# Editing a minibinder against the ribosome assembly RNA-binding protein YhbY

Target, YhbY from Gammaproteobacteria: MSLSETQKRYLRGLGHQLKPIVMVGEAGLSASLLQEYETTLAHHELIKVRVKVGDRVERDALVNELCAKGKAELVQRVGNTALLYRPNPDKKKIVLPNP

Starting minibinder: SLSVEEYYEKLKSFATRELRRLLRELMKKMDEETLREIAKYLAKFYEAEERGDVKAEAEAAYILEKLVKRAIREAGDPELRKLLEAFYKDFFQN

The two are predicted to dock like this:
């Protein structure tokens, strides 16, 4: 899936109000964290994940892995917080603007 | 207001090792006043994030991005510009 710049800007706007609801630390991506992540992403479609590790390369790799495993688009990352989007056609909550 | 060094101490527990290294290099090359403003809004961002104040967090990030982009645009020294660009890439991805 590919988001237009207009759609990304819209999602970033929605994201300003969100608190991180999935927290990844030095322990990385456990099975229970990945299950929580999948459940939360499917329910909300747009979520913030906080990835706080001391190494930038590891942080970026973890964010990329979350996107790959969740089949999610990275909308924005600021510091240690990533805004991820995956539409759920069965329980659609977010209506994107036209491209 | 606080000095650059005082803001740096507030940031140490929040920033990645790479961001801390970049800040130390910027301390060597950048005028103190501009760097103090950048460090101030970095500290405000992390403090807001820690307390869950999403509005303050977003406001700090917005101001910080403007400050860093301005600094990159105005940097005459290519090495300073490269450090600022690395800082920007480390902190922001849109």

The site is largely basic. The target's Arg56, Arg59, Lys48 and Arg50 lie around a strand running from Leu74 to Val78, with His16 to Pro20 forming a neighbouring patch. The binder lays helix 5 and its tail along that strand, while helix 3 meets target Arg50 and helix 4 reaches the patch. All structures and binding effects here come from computation, not experiment.

## Around the target's Arg77 to Gly79

T16D+V54I+F92G is expected to be a much weaker binder than the start, our initial working design. Originally, binder Thr16 rests on target Gly54 and Arg56, binder Val54 on target Gln17 and Lys19, and binder Phe92 on target Val78. The mutant has no reliable placement. Removing the ring that covers Val78 may matter, but the edits cannot be separated.

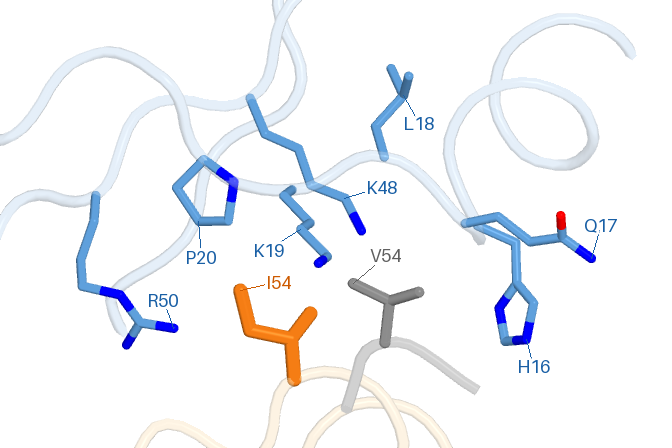
V54I near target Gln17 and Lys19, with the old side chain gray, the new one orange and target residues blue. Throughout, dashed lines are the polar contacts of just the one model drawn; the text goes by what most predictions agree on, which may be fewer bonds.

With F14Y+E49D+F91Y, a weaker binder is expected. Binder position 14 only grazes the target with either ring. The shorter Asp49 forms a salt bridge with target Arg50 but gives up Glu49's hydrogen bond to target Thr81. Binder Tyr91 still lies on target Val78 and Gly79, yet it and binder Lys89 lose their backbone hydrogen bonds to target Arg77.

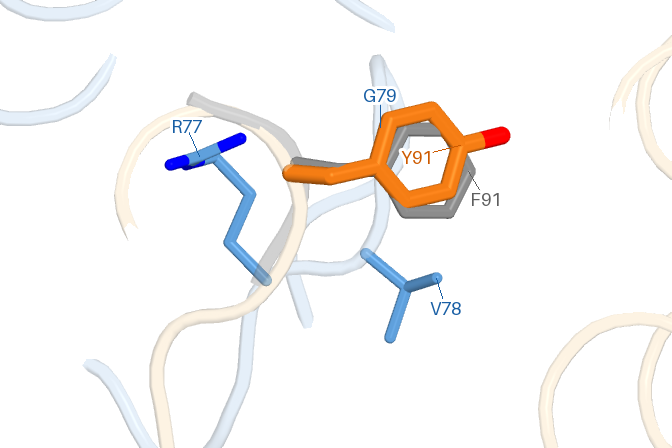
F91Y beside target Arg77, Val78 and Gly79.

E18F+F45L+D90G is also expected to be a weaker binder. Binder Phe18 removes an acid from beside target Asp55 but cannot keep Glu18's hydrogen bond to the target's Arg56 backbone. Binder Leu45 scarcely reaches target Val78, which Phe45 covers. Binder Gly90 retains backbone bonds while losing Asp90's salt bridges to target Arg56 and Arg59, plausibly a cost on so positive a surface.

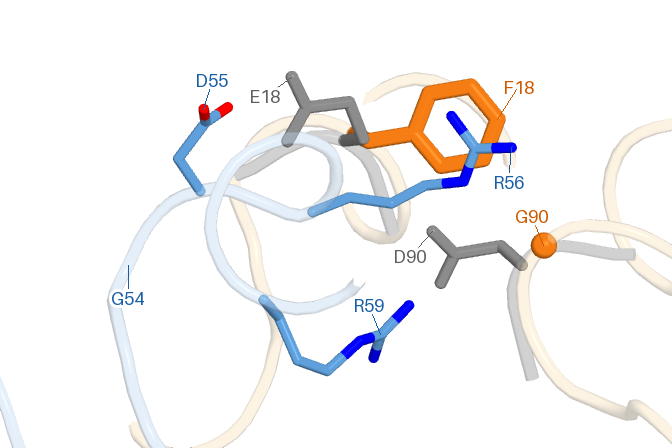
D90G and E18F with target Asp55, Arg56 and Arg59.

For F14Y+F91Y+N94A, the expectation is a much weaker binder, and no dependable complex emerges. The two tyrosines return, now with an alanine that cannot make binder Asn94's side-chain hydrogen bond to target Gln76. The tail may need a polar attachment, though this edit is not tested alone.

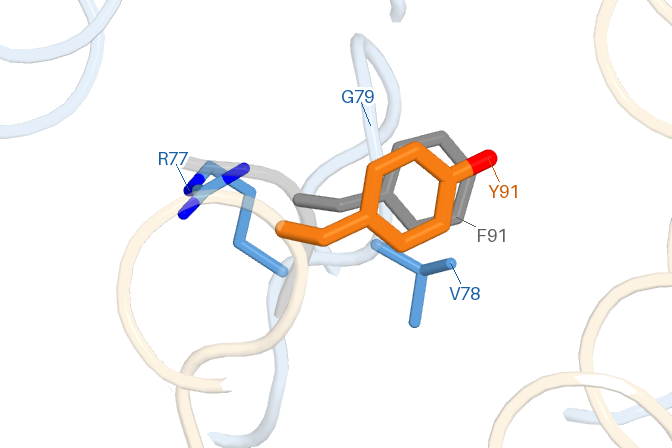
F91Y against the target's Arg77 to Gly79 segment.

## The target's His16 to Pro20 patch

V54W alone is expected to bind about as well as the working design, and is not kept. The binder's large indole stays on target Lys19, leaves Gln17 and reaches Pro20 and Arg50. Binder Phe45 gains target Gly79, while binder Thr16 and Arg17 lose packing on target Gly54 and Asp55. Gains and losses seem to cancel.

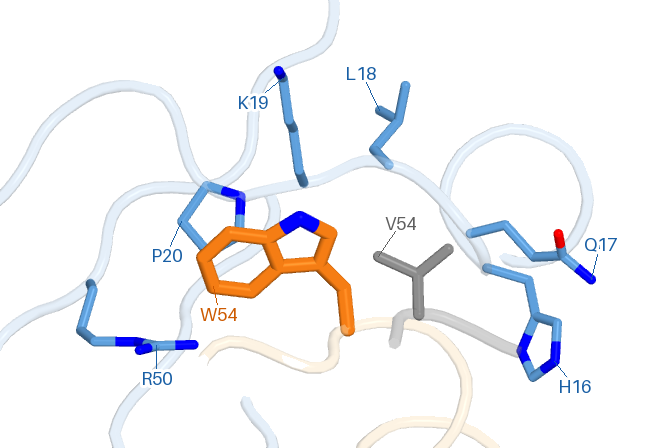
V54W among target Gln17, Lys19, Pro20 and Arg50.

E18M+A61L+D90G gives what is expected to be a much weaker binder, with no trustworthy pose. It strips both binder acids near target Arg56 and enlarges binder Ala61, which only brushes target Val78. Lost charge pairing and crowding are both possible causes.

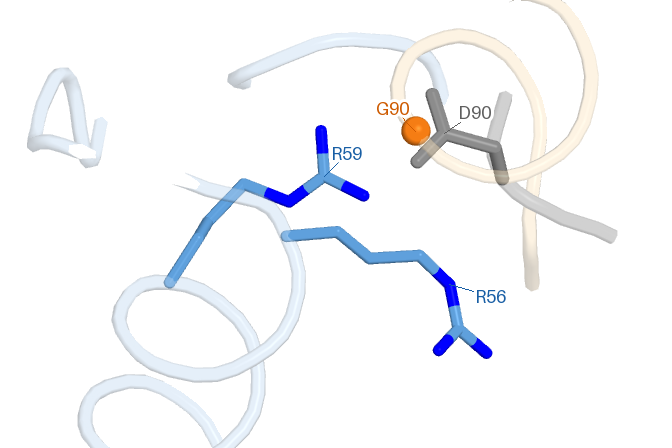
D90G near target Arg56 and Arg59.

V54W+A58D+E59R is expected to be a stronger binder and becomes the working design. Binder Trp54 now spreads across target Gln17, Leu18, Lys19 and Pro20. Binder Asp58 packs against and hydrogen-bonds to target His16, where alanine had no lasting contact; binder position 59 has none before or after. Binder Glu49 gains bonds to target Lys52 and Asn80, while binder Thr16 and Arg17 draw away from target Gly54. Since tryptophan alone changes little, its companions evidently matter, perhaps because Asp58 helps seat helix 4.

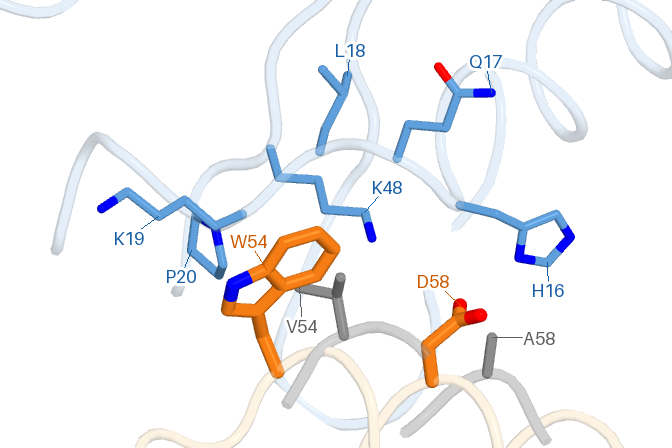
V54W and A58D along target His16 to Pro20 and Lys48.

## Binder helices 3 and 4 and the target's positive charges

A much weaker binder is expected from E18D+F45S+E49R, which cannot be placed with confidence. Binder Glu18 has no persistent contact by now, but binder Phe45 covers target Val78 and Gly79, and binder Glu49 pairs with target Arg50 and Lys52. Serine removes the cover and arginine sets positive against positive; either could be damaging.

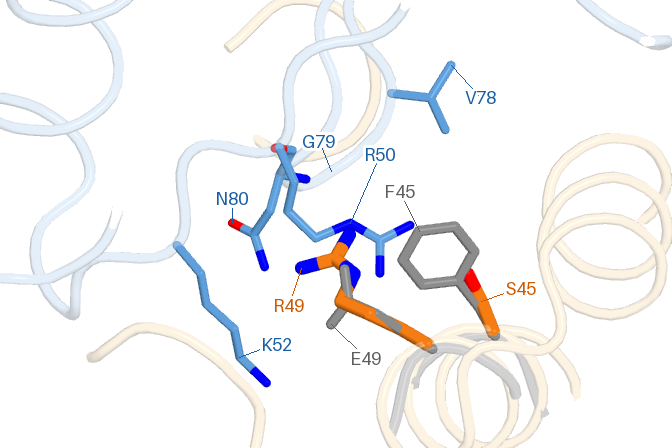
E49R and F45S overlaid on the working design's pose, near target Arg50, Lys52 and Val78.

E49D by itself is expected to be a weaker binder. The binder's aspartate keeps the salt bridge to target Arg50 but loses target Lys52 and Asn80, and binder Trp54 slips off target Gln17 and Leu18. The charge is unchanged, so glutamate's extra methylene probably supplies needed reach.

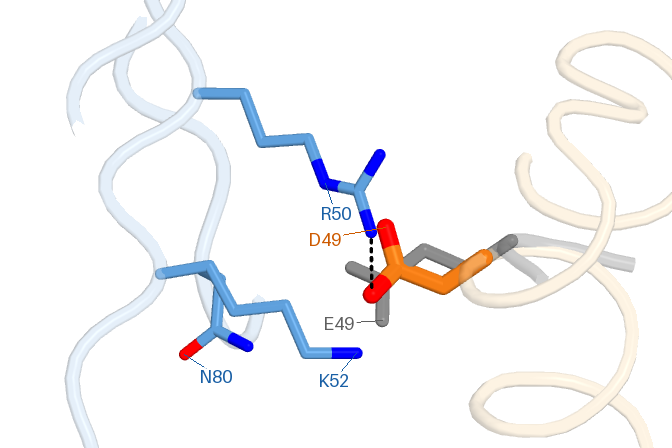
E49D with target Arg50, Lys52 and Asn80.

A43V+D58S+D90E is expected to be a far weaker binder. Binder position 43 stays clear of the target. Binder Ser58 only skims target His16 and Lys48, losing Asp58's hydrogen bond. Binder Glu90 preserves the salt bridge to target Arg56 but drops a backbone bond to target Arg59.

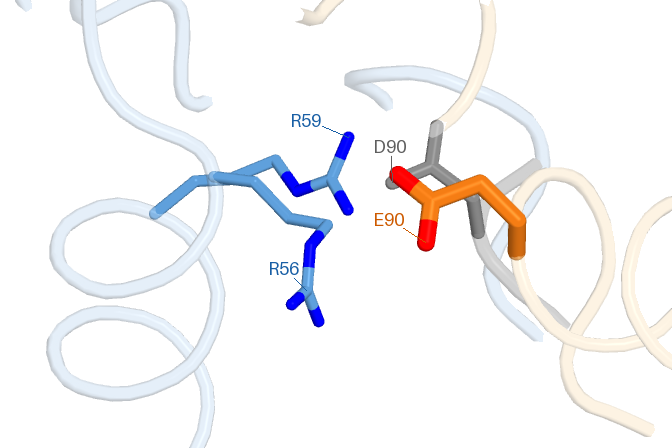
D90E beside target Arg56 and Arg59.

A43V+D58S+N94Q likewise yields a binder expected to be far weaker. Binder Gln94 hydrogen-bonds to target Arg12, where Asn94 bonded to target Gln76. Binder Ser58 bonds to the target's His16 backbone without Asp58's packing, and binder Trp54 loses target Gln17 and Leu18. The pair shared with the previous mutant is suspect: serine may hold the patch poorly, or valine may disturb the binder's fold.

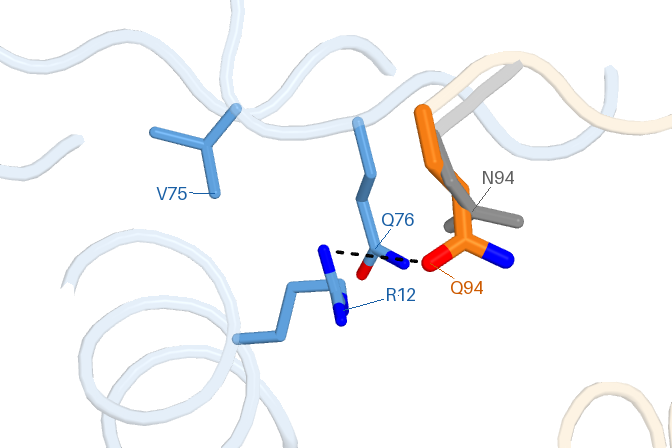
N94Q near target Arg12, Val75 and Gln76.

E18M+E57K+D58N is expected to be a much weaker binder, and its position on the target is uncertain. Besides replacing the idle binder Glu18, it reverses binder Glu57, the partner of target Arg50, and neutralizes binder Asp58 beside target His16. Helix 4 probably needs negative charge here.

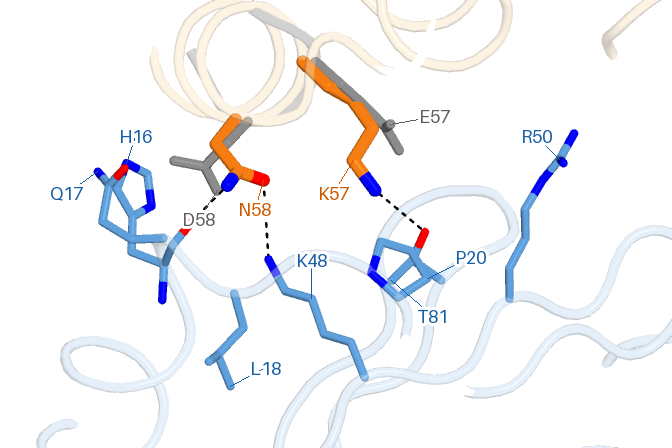
D58N and E57K facing target His16, Lys48 and Arg50.

## The binder's tail and the interface margins

L19E+A61G+N94Q is expected to be a stronger binder, and all three edits are carried forward. Binder position 19 makes no steady contact either way, and Gly61, like alanine, just brushes target Val78. Binder Gln94 trades Asn94's hydrogen bond to target Gln76 for one to target Arg12, and packs on both. The longer amide may help, as may the added negative charge, but Gln94 also appeared in a mutant predicted to be far weaker, so it guarantees nothing.

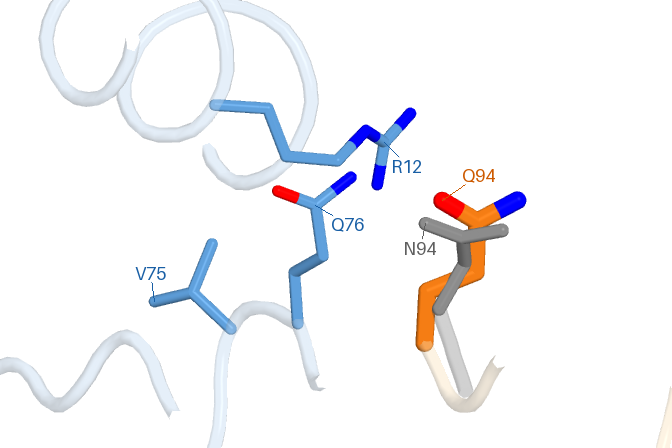
N94Q with target Arg12 and Gln76.

With E49K+F91N+F92Y, a much weaker binder is expected, and no convincing pose is found. Binder Lys49 replaces the acid that pairs with target Arg50 and Lys52, inviting repulsion. Binder Asn91 removes a ring from target Val78 and Gly79, and binder Tyr92 adds a hydroxyl to another ring on Val78.

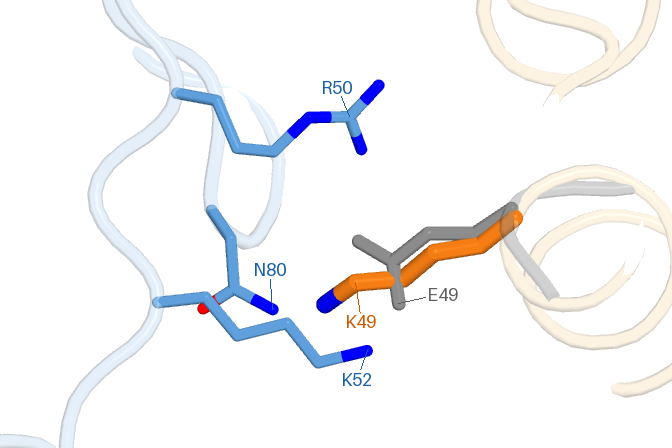
E49K overlaid on the working design's pose, near target Arg50, Lys52 and Asn80.

F45W is expected to be an equally good binder and is not adopted. The binder's tryptophan covers target Val78 and Gly79 just as phenylalanine does, suggesting that a larger ring fits but adds nothing.

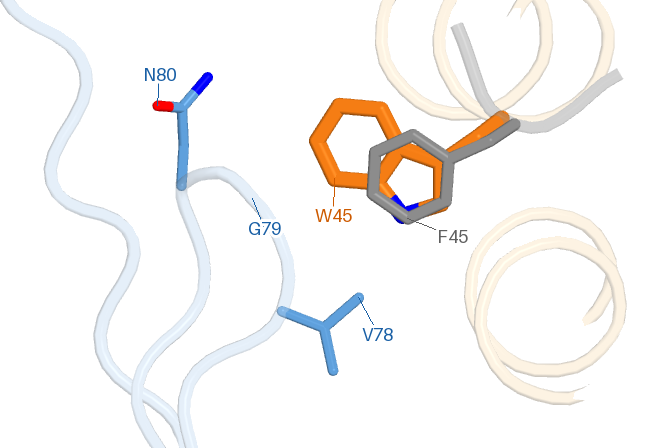
F45W over target Val78, Gly79 and Asn80.

F14M is expected to be a stronger binder and joins the working design. Neither side chain at this helix 1 position of the binder touches the target consistently, so contacts do not explain the gain. Flexible methionine might improve the binder's own packing.

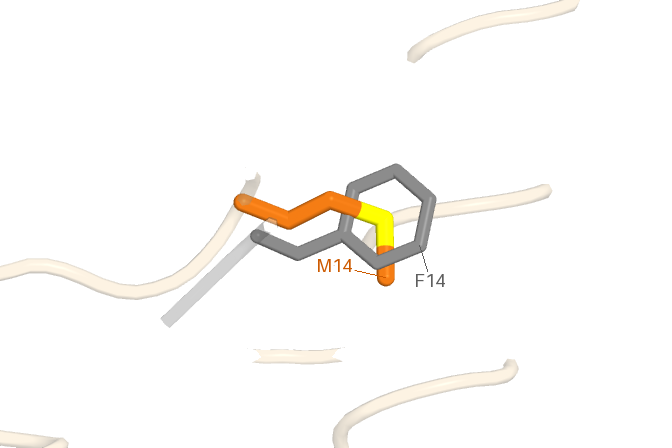
F14M, with no target residue close enough to be drawn.

## Binder helix 5 along the target's strand

D58S+F91K+Q93F is expected to be a much weaker binder. Binder Asp58 by now also forms a salt bridge with target Lys48; serine offers only a bond to the target's His16 backbone. Binder Lys91 keeps its backbone bonds but loses the ring's packing on target Val78 and Gly79. Binder Phe93 stays on target Leu74 yet lacks Gln93's packing and side-chain bond with target Arg77. Backbone pairing alone appears insufficient.

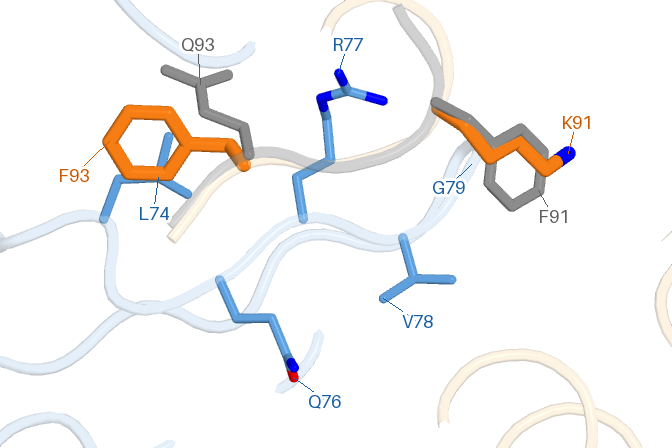
Q93F and F91K along target Leu74, Arg77, Val78 and Gly79.

From E65L+F91Y+Q93T, a weaker binder is expected. Binder Leu65 makes only a glancing new contact with target Gln76, and binder Tyr91 loses Phe91's packing on target Val78 and Gly79. Binder Thr93 keeps its hydrogen bonds to target Arg77 but no longer packs against it. Gains elsewhere, including a salt bridge from binder Glu19 to target Arg56, apparently do not compensate.

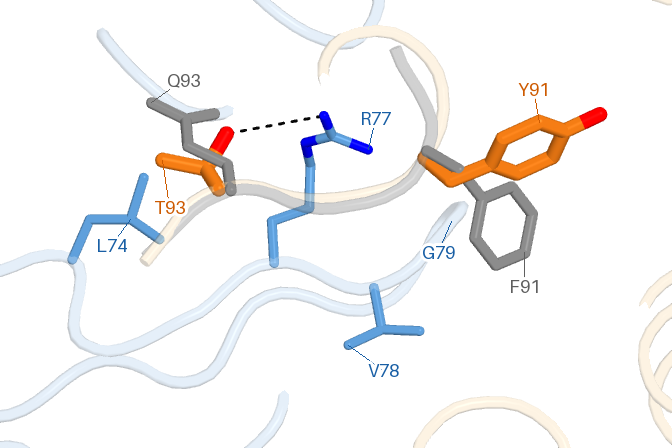
Q93T and F91Y beside target Leu74, Arg77 and Val78.

E18R+D58I+D90Y is expected to be a far weaker binder. Binder Arg18 loses Glu18's faint contact with target Arg56. Binder Ile58 packs on target His16 and Gln17 but cannot hydrogen-bond to the histidine or pair with target Lys48. Binder Tyr90 swaps the salt bridge to target Arg56 for a hydrogen bond to target Arg59. Removing three acids probably suits this basic surface poorly.

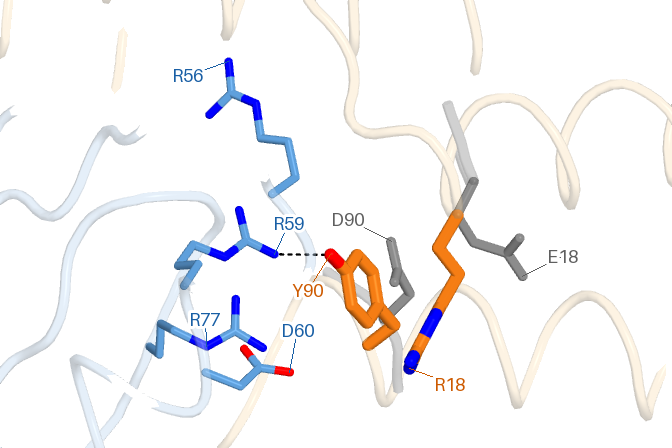
D90Y and E18R near target Arg56, Arg59 and Arg77.

## The whole interface

The best design carries F14M+L19E+V54W+A58D+E59R+A61G+N94Q. It is expected to be a much stronger binder than the start, and its interface is predicted with confidence.

Final sequence: SLSVEEYYEKLKSMATREERRLLRELMKKMDEETLREIAKYLAKFYEAEERGDWKAEDRAGYILEKLVKRAIREAGDPELRKLLEAFYKDFFQQ

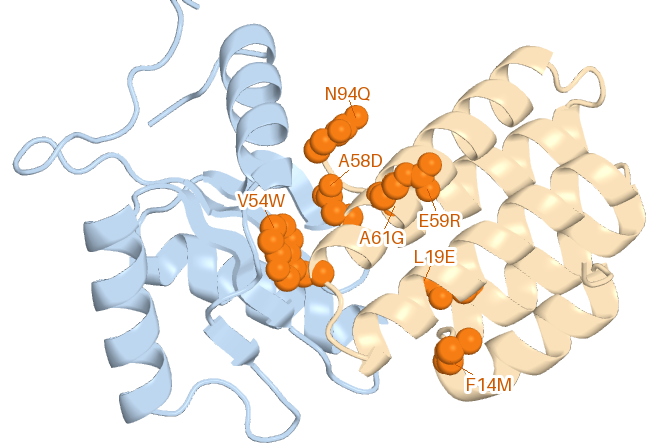
The final complex, with the target pale blue, the binder pale orange and side chains that differ from the start as orange spheres.

The predictions favor binder acids facing the target's basic residues: Glu49 at Lys52 and Asn80, Glu57 at Arg50, Asp58 at His16 and Lys48, and Asp90 at Arg56. They favor aromatic cover for target Val78 and Gly79, supplied by binder Phe45 (or tryptophan), Phe91 and Phe92, and binder Trp54 across target Gln17 to Pro20 when accompanied by Asp58 and Arg59. In the binder's tail, they favor backbone pairing with target Arg77 and Gly79, with glutamines at 93 and 94 reaching target Arg77 and Arg12. Away from the contacts, methionine is preferred at binder position 14.

The predictions disfavor shortening binder Glu49. They also disfavor mutants that neutralize or reverse the interface acids, shrink the rings over target Val78, or put tyrosine at binder position 91, although that evidence comes from combined edits.